# Fitting a nanobody to a YCII-related protein

How does a binder grip a surface that mixes small nonpolar side chains with flexible polar and charged ones? It has to cover the greasy parts closely while leaving the polar groups a partner or access to water. That is the problem posed by a largely helical site on our target, a YCII-related domain-containing protein from Lactobacillales.

The target sequence: MNLFIATLKTQTRYTESEAFQQAKNIHADYYKALIPQGKFLMSGPALTEAGEFDGGIFVFRVESREVAKGIMAHDPLVQAGFSNYSLMEFNPILKHPALEAIFRIG

The starting nanobody: QVQLVETGGGLVQAGGSLRLSCAASGNISGIPLHGWFRQAPGKQRELVAAIYKTGSTIYADSVKGRFTISRDNTKGSVYLQMNSLKPEDTAVYYCAARVLIPGGELEWYWGRGTQVTVSS

Co-folded model of the target and the binder:
């Protein structure tokens, strides 16, 4: 199991559209359904220096980059073309001892 | 490869109805999202409606309540029922599929389009 960090960015022209708001609800349900599978660790808004929304960040613990790509490619916002994602593998070498069991890879 | 062919466009009076059909052929199994887009002269192509593999649907605000997207899973066909048509609905309507291609990238596949003209 490896850690992957995904960033999700919504194209500005869609942020006020009704179709985007509908897809956002479907997107929320998509990730909620992944929680019981143990592959999804956390997500939240990324914020600018001024404290404004600057996309979403997602952290997965999955067996491969291909699995992480599959999760992000099936995100309803990505599917509809409203949002793009980036993905990077993350190896937490220096970490707080309380996180050791969480970030320990298999 | 996926090929999409639209039918059902035409000329209709305001308040009328049309049903657009999209026949999909090729490797269509597991397509995660099908949709309809439209483009009026001088405007950008815009999403009209889409249906996810799960059956969930999304609609542009301008068509919500008047248009209905549906899918025939046995034929792999997608439909757009357009009711209470307005002159503002005049456009070329494109069937679209969101396809995951080898290498993990997502692409849009487009039909050639069908003209819908709504007269006053």
């Amino acid at each position: 199991m490896n850690l992957f960090i995904a960033t999700l960015k919504t194209q500005t022209r869609y942020t006020e559209s009704e179709a985007f708001q509908q897809a956002k609800n479907i997107h929320a349900d998509y990730y909620k359904a992944l929680i019981p599978q143990g592959k999804f660790l956390m997500s939240g808004p990324a914020l600018t220096e001024a404290g404004e929304f600057d996309g979403g960040i997602f952290v997965f613990r999955v067996e491969s980059r291909e699995v992480a790509k599959g999760i992000m490619a099936h995100d309803p916002l990505v599917q509809a073309g409203f949002s793009n994602y980036s993905l990077m593998e993350f190896n937490p070498i220096l970490k707080h001892p309380a996180l050791e069991a969480i970030f320990r890879i298999g | 490869q996926v090929q999409l062919v639209e039918t059902g466009g035409g000329l209709v009076q305001a308040g009328g109805s049309l049903r657009l059909s999209c026949a999909a052929s090729g490797n269509i199994s597991g397509i995660p999202l099908h949709g309809w887009f439209r483009q009026a002269p001088g405007k950008q192509r815009e999403l009209v409606a889409a249906i996810y593999k799960t059956g969930s649907t999304i609609y542009a605000d301008s068509v919500k309540g008047r248009f209905t997207i549906s899918r025939d899973n046995t034929k792999g066909s997608v439909y757009l029922q357009m009711n209470s048509l307005k002159p503002e609905d005049t456009a070329v309507y494109y069937c679209a599929a969101r396809v995951l291609i080898p290498g993990g990238e997502l692409e849009w596949y487009w039909g050639r389009g069908t003209q819908v003209t709504v007269s006053s």

All structures and binding effects described here are plausible computed predictions, and none has been measured. Residues are numbered sequentially along each chain, without an antibody numbering scheme. Each design adds a mutation to the current lead, the best design so far, which at first is the starting nanobody.

## 1. Arginine 98 to threonine

Arg98, in the binder's CDR3 loop, lies against target Gln79 and hydrogen bonds to the backbone of Val78 and Gln79. What happens when we change arginine 98 to threonine?

Predicted affinity is far lower, and the nanobody can no longer be placed reliably on the target. Threonine can donate a hydrogen bond, but it is probably too short to reach those backbone oxygens.

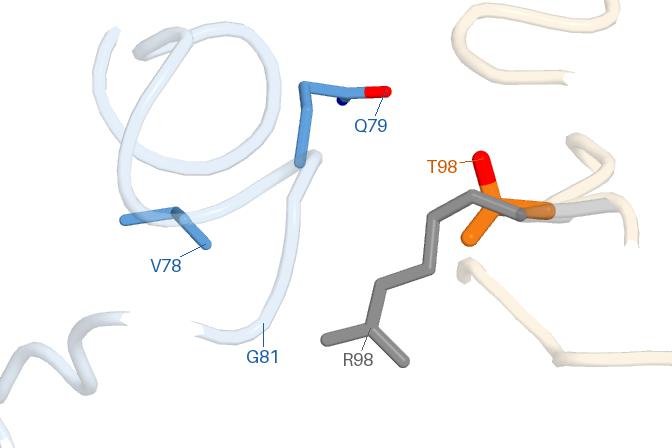
Arginine 98 to threonine, overlaid on the earlier pose, with the old side chain gray, the new one orange, and target Val78, Gln79 and Gly81 blue. These views use one predicted model apiece and draw its polar contacts as dashes; a bond that most other predictions lack is treated as absent in the text.

## 2. Glycine 30 to serine

Gly30, in the binder's CDR1, makes no lasting contact with the target. Does changing glycine 30 to serine matter?

The predicted effect is positive, and this design becomes the current lead. Ser30 has no lasting contact either, but binder Glu105 gains a salt bridge to target Lys69. Serine is less flexible than glycine and may steady the loops, though no direct contact explains the gain.

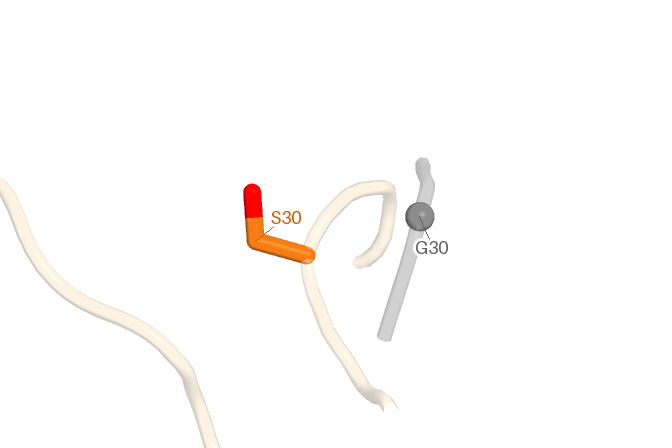
Glycine 30 to serine, with no target residue near enough to draw.

## 3. Isoleucine 58 to leucine

In CDR2, binder Ile58 rests on target Gln22, Ala23 and Phe82. What follows from changing isoleucine 58 to leucine, its isomer?

This design scores far below the current lead, with no dependable binding pose. Size and greasiness hardly change, so the likely issue is shape: leucine branches one carbon farther from the backbone.

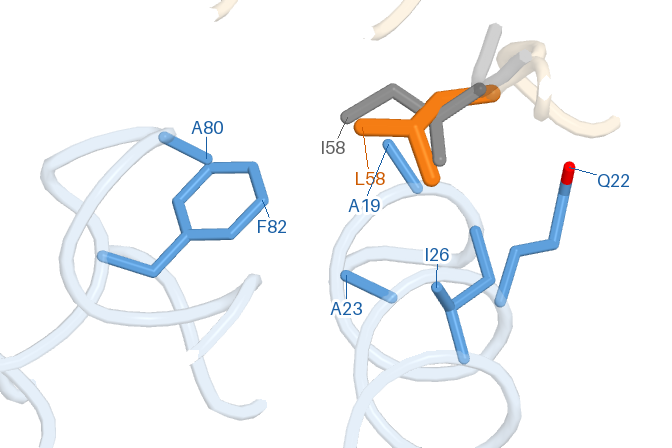
Isoleucine 58 to leucine, near target Gln22, Ala23 and Phe82.

## 4. Tryptophan 108 to threonine

Trp108, in the binder's CDR3, covers target Ala80. How does the interface respond if we change tryptophan 108 to threonine?

The mutation is expected to reduce affinity. Thr108 makes no consistent target contact, binder Leu47 leaves target Phe82, and the Glu105 salt bridge disappears. Alanine projects very little, so the binder presumably has to supply the reach and surface area.

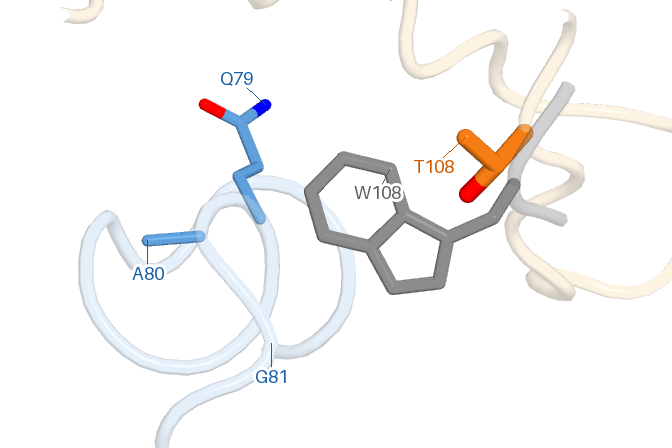
Tryptophan 108 to threonine, beside target Gln79, Ala80 and Gly81.

## 5. Leucine 33 to valine

Binder Leu33 touches the same target Ala80 from CDR1. Which way does changing leucine 33 to valine move the prediction?

The design is expected to be a weaker binder. Val33 meets target Gln79 instead, while binder Tyr52 picks up Ala80. CDR3 loses its hydrogen bond and salt bridge to target Lys69, along with its contact to Ala73. The different side-chain shape may shift how the neighboring loops sit.

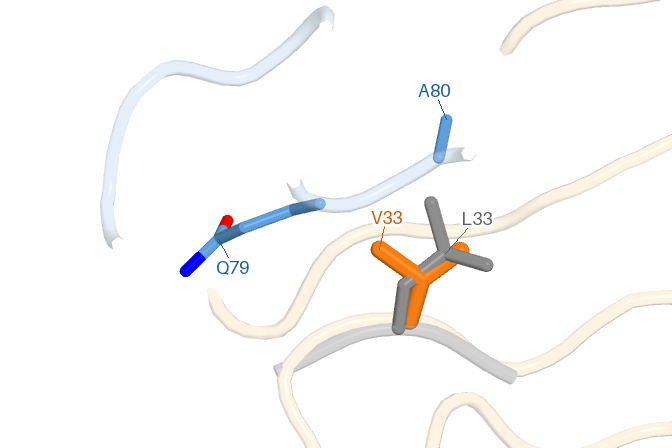
Leucine 33 to valine, with target Gln79 and Ala80.

## 6. Isoleucine 58 to valine

Return to binder Ile58, against target Gln22, Ala23 and Phe82. What if we change isoleucine 58 to valine, keeping the branch point and removing one carbon?

The predicted effect is strongly negative, and no convincing complex emerges. Taken with leucine, this suggests that the position needs both isoleucine's branching and its length.

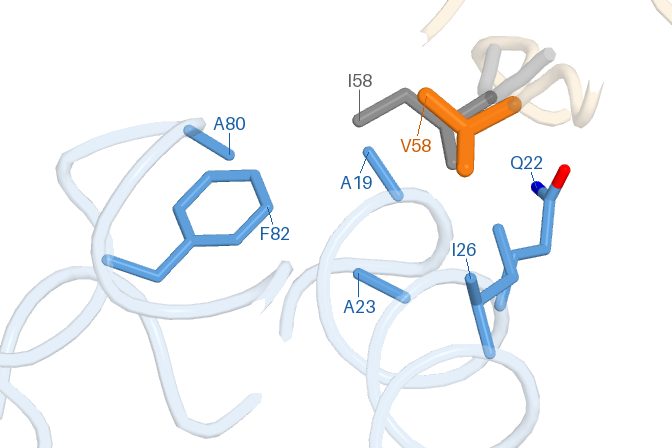
Isoleucine 58 to valine, facing target Gln22, Ala23 and Phe82.

## 7. Tyrosine 52 to isoleucine

Tyr52, in the binder's CDR2, lies on target Ile26 and Pro76 and hydrogen bonds to the Pro76 backbone. What would you expect from changing tyrosine 52 to isoleucine?

Predicted affinity is much lower, and the binding geometry becomes uncertain. The ring and the hydroxyl go together, so this design alone cannot tell us which matters.

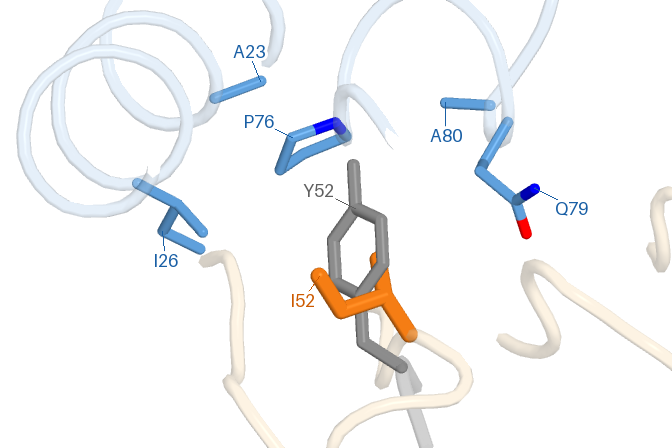
Tyrosine 52 to isoleucine, near target Ile26, Pro76 and Gln79.

## 8. Isoleucine 58 to proline

Suppose we change isoleucine 58 to proline, offering a compact ring where Ile58 meets target Gln22, Ala23 and Phe82. How does that fare?

It scores far below the current lead and yields no trustworthy pose. Proline lacks isoleucine's shape, and its constrained backbone may also distort this stretch of the nanobody.

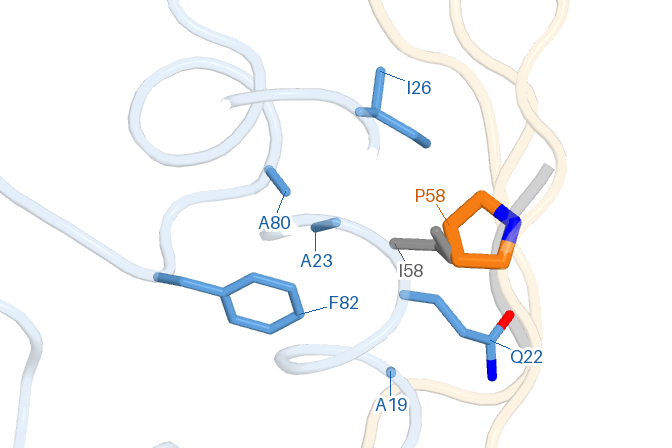
Isoleucine 58 to proline, overlaid on the earlier pose, with target Gln22, Ala23 and Phe82.

## 9. Arginine 98 to glycine

Binder Arg98 reaches the backbone of target Val78 and Gln79. What comes of changing arginine 98 to glycine, which gives the chain more freedom?

This is expected to reduce affinity sharply, and the complex has no well-defined arrangement. As with threonine, the likely cause is the loss of a long hydrogen-bond donor.

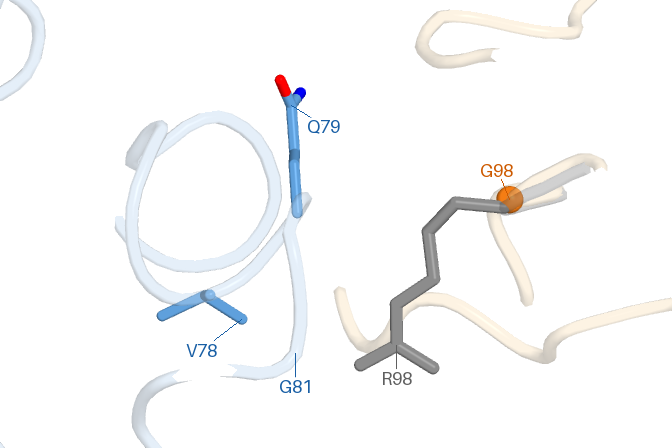
Arginine 98 to glycine, overlaid on the earlier pose, with target Val78, Gln79 and Gly81.

## 10. Leucine 33 to isoleucine

Binder Leu33 sits against target Ala80. Changing leucine 33 to isoleucine preserves its size, so what does moving the branch do?

Predicted affinity is lower. Ile33 touches both target Gln79 and Ala80, but binder Glu105 loses its salt bridge and binder Leu106 leaves Gln79. Isoleucine and valine both branch next to the backbone, which may unsettle CDR3. An added local contact can come at a cost elsewhere.

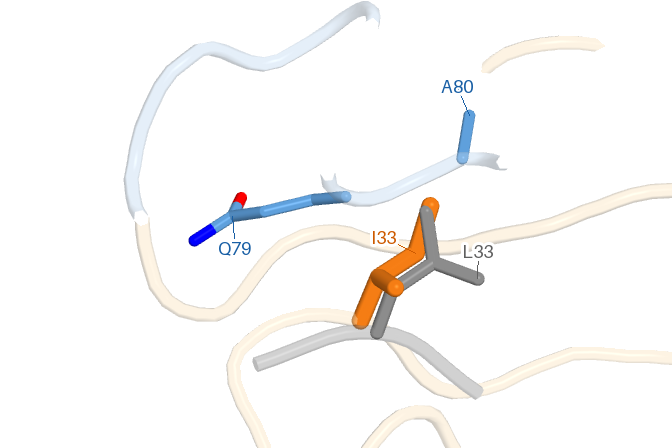
Leucine 33 to isoleucine, beside target Gln79 and Ala80.

## 11. Tyrosine 52 to valine

Binder Tyr52 spans target Ile26 and Pro76, bonding to the latter's backbone. Where does changing tyrosine 52 to valine leave us?

The design is expected to be a much weaker binder, and its position on the target is unresolved. Like isoleucine, valine probably cannot replace the reach and flat face of the ring.

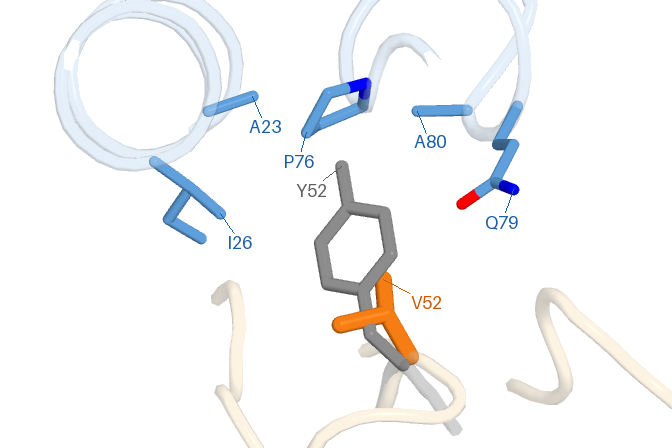
Tyrosine 52 to valine, overlaid on the earlier pose, with target Ile26, Pro76 and Gln79.

## 12. Proline 32 to leucine

Pro32, in the binder's CDR1, touches target Gln79. What is the effect of changing proline 32 to leucine, trading rigidity for length?

The design scores above the current lead and replaces it, carrying Ser30 and Leu32 forward. Leu32 keeps target Gln79 and also reaches His74. Binder Tyr52 now touches Gln79, while Leu106 lets it go. Wider coverage of the target plausibly explains the gain, though a freer backbone may contribute.

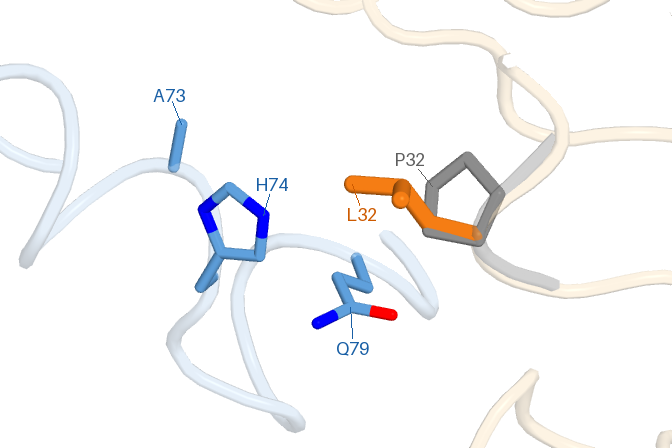
Proline 32 to leucine, with target Ala73, His74 and Gln79.

## 13. Tyrosine 52 to phenylalanine

Binder Tyr52 now contacts target Ile26, Pro76 and Gln79, and still bonds to the Pro76 backbone. What happens if we change tyrosine 52 to phenylalanine, removing only the hydroxyl?

Predicted affinity is about the same, and the current lead keeps tyrosine. Phe52 touches the same residues without the hydrogen bond, and binder Leu106 regains target Gln79. The ring appears to do most of the work, perhaps because the hydroxyl's bond only repays the cost of leaving water.

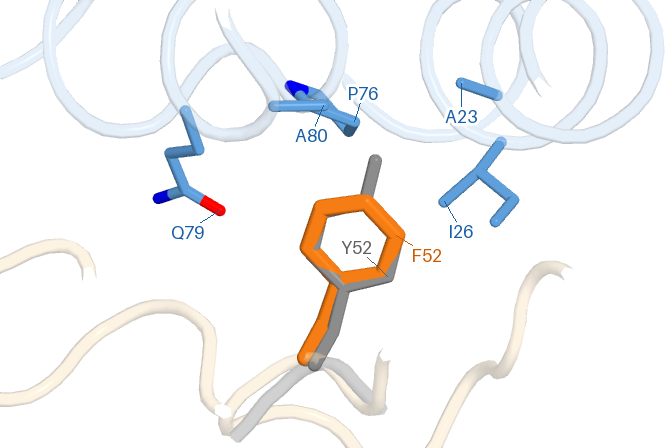
Tyrosine 52 to phenylalanine, against target Ile26, Pro76 and Gln79.

## 14. Tyrosine 52 to isoleucine, alongside Leu32

With Leu32 present, binder Tyr52 touches target Gln79 as well as Ile26 and Pro76. How does changing tyrosine 52 to isoleucine play out in this setting?

The predicted effect is again strongly negative. This time we can inspect a pose: Ile52 retains only Pro76, while binder Ile58 leaves target Phe82 and picks up Ala19 and Ile26. Without the ring, CDR2 seems to settle differently.

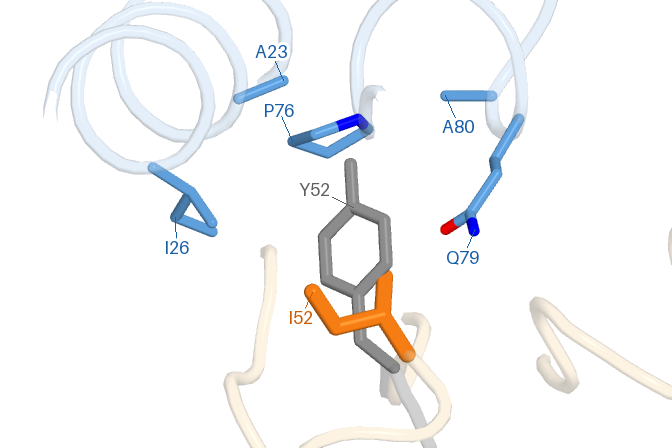
Tyrosine 52 to isoleucine, beside target Ile26, Pro76 and Gln79.

## 15. Arginine 98 to isoleucine

Besides bonding to the backbone of target Val78 and Gln79, binder Arg98 leans on Gln79. What if we change arginine 98 to isoleucine, offering a wholly nonpolar side chain?

The design scores far below the current lead, without a credible docked arrangement. Nonpolar bulk apparently cannot substitute for arginine's reach and hydrogen bonds.

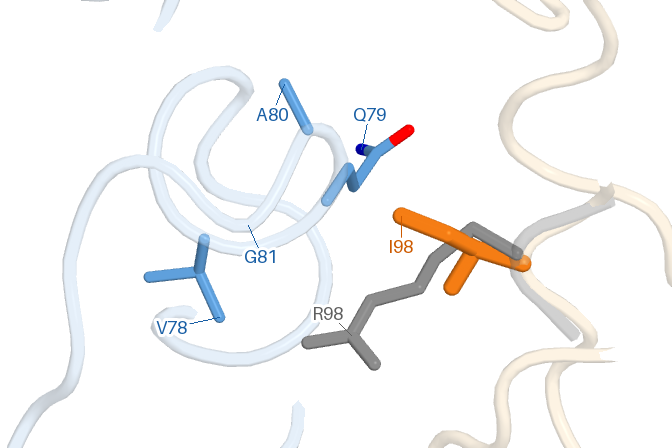
Arginine 98 to isoleucine, overlaid on the earlier pose, with target Val78, Gln79, Ala80 and Gly81.

## 16. Isoleucine 58 to arginine

The target neighbors of binder Ile58 include polar Gln22 as well as Ala23 and Phe82. How do they receive a change of isoleucine 58 to arginine?

Predicted affinity is far lower, and no reliable pose is found. A long, charged side chain probably fits poorly in a space that suits isoleucine so specifically.

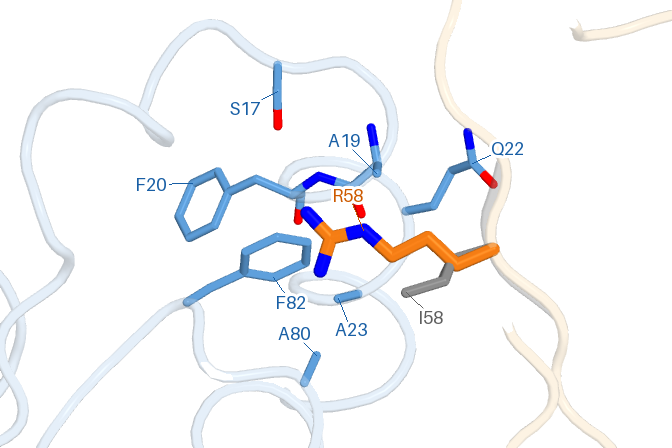
Isoleucine 58 to arginine, overlaid on the earlier pose, with target Gln22, Ala23 and Phe82.

## 17. Glycine 104 to asparagine

Gly104, in the binder's CDR3, only grazes target Lys69 and Ala73. What does adding a side chain do when we change glycine 104 to asparagine?

The mutation is expected to enhance affinity, and the design becomes the current lead. Asn104 hydrogen bonds to both the side chain and the backbone of target Glu66, and nestles against Glu66, Lys69 and Gly70. Binder Leu47 loses target Phe82, but the amide's fit to this polar patch probably outweighs that loss.

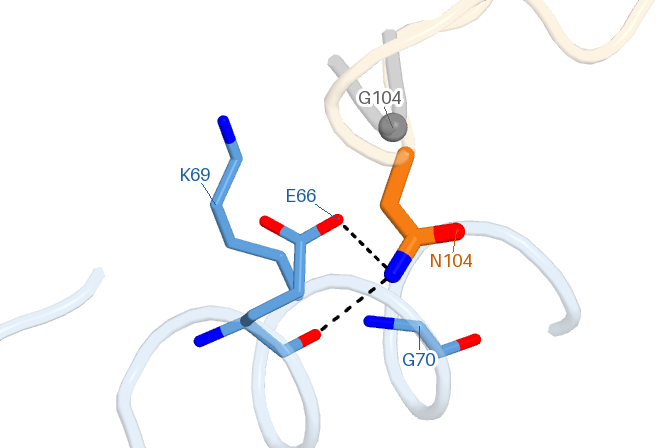
Glycine 104 to asparagine, with target Glu66, Lys69 and Gly70.

## What does this target want from a binder?

The best design combines glycine 30 to serine, proline 32 to leucine and glycine 104 to asparagine. Its predicted affinity is far higher than that of the starting nanobody, and its interface is modelled with confidence.

Its sequence: QVQLVETGGGLVQAGGSLRLSCAASGNISSILLHGWFRQAPGKQRELVAAIYKTGSTIYADSVKGRFTISRDNTKGSVYLQMNSLKPEDTAVYYCAARVLIPGNELEWYWGRGTQVTVSS

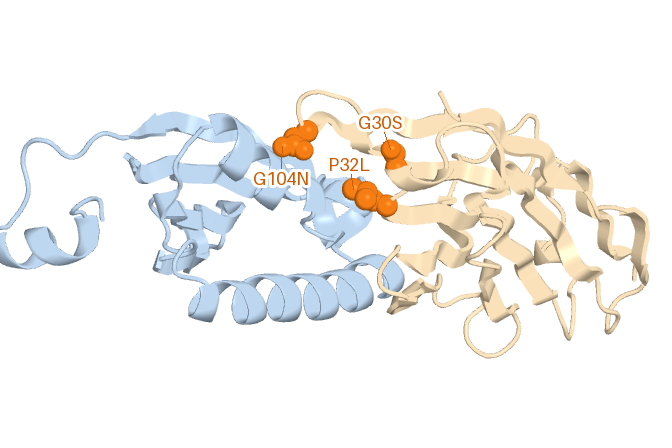
The whole final complex, with the target pale blue, the binder pale orange, and the side chains that differ from the start as orange spheres.

The predictions favor keeping three binder anchors. Position 98 wants arginine, a long donor that reaches the backbone of target Val78 and Gln79. Position 58 wants isoleucine's particular shape against target Gln22, Ala23 and Phe82. Position 52 wants an aromatic ring over target Ile26 and Pro76, with tyrosine and phenylalanine about equal.

Around these anchors, the predictions favor binder Leu33 and Trp108 on target Ala80, Leu32 reaching target His74, and Asn104 bonding to target Glu66. Binder Ser30 appears to help indirectly. The salt bridge from binder Glu105 to target Lys69 accompanies the better designs, although no mutation tests it directly.

The predictions argue against shortening the side chain at 98, removing the rings at 52 or 108, and branching next to the backbone at 33. They also warn against treating similar hydrophobic residues as interchangeable: at position 58, even leucine and valine carry a large predicted cost.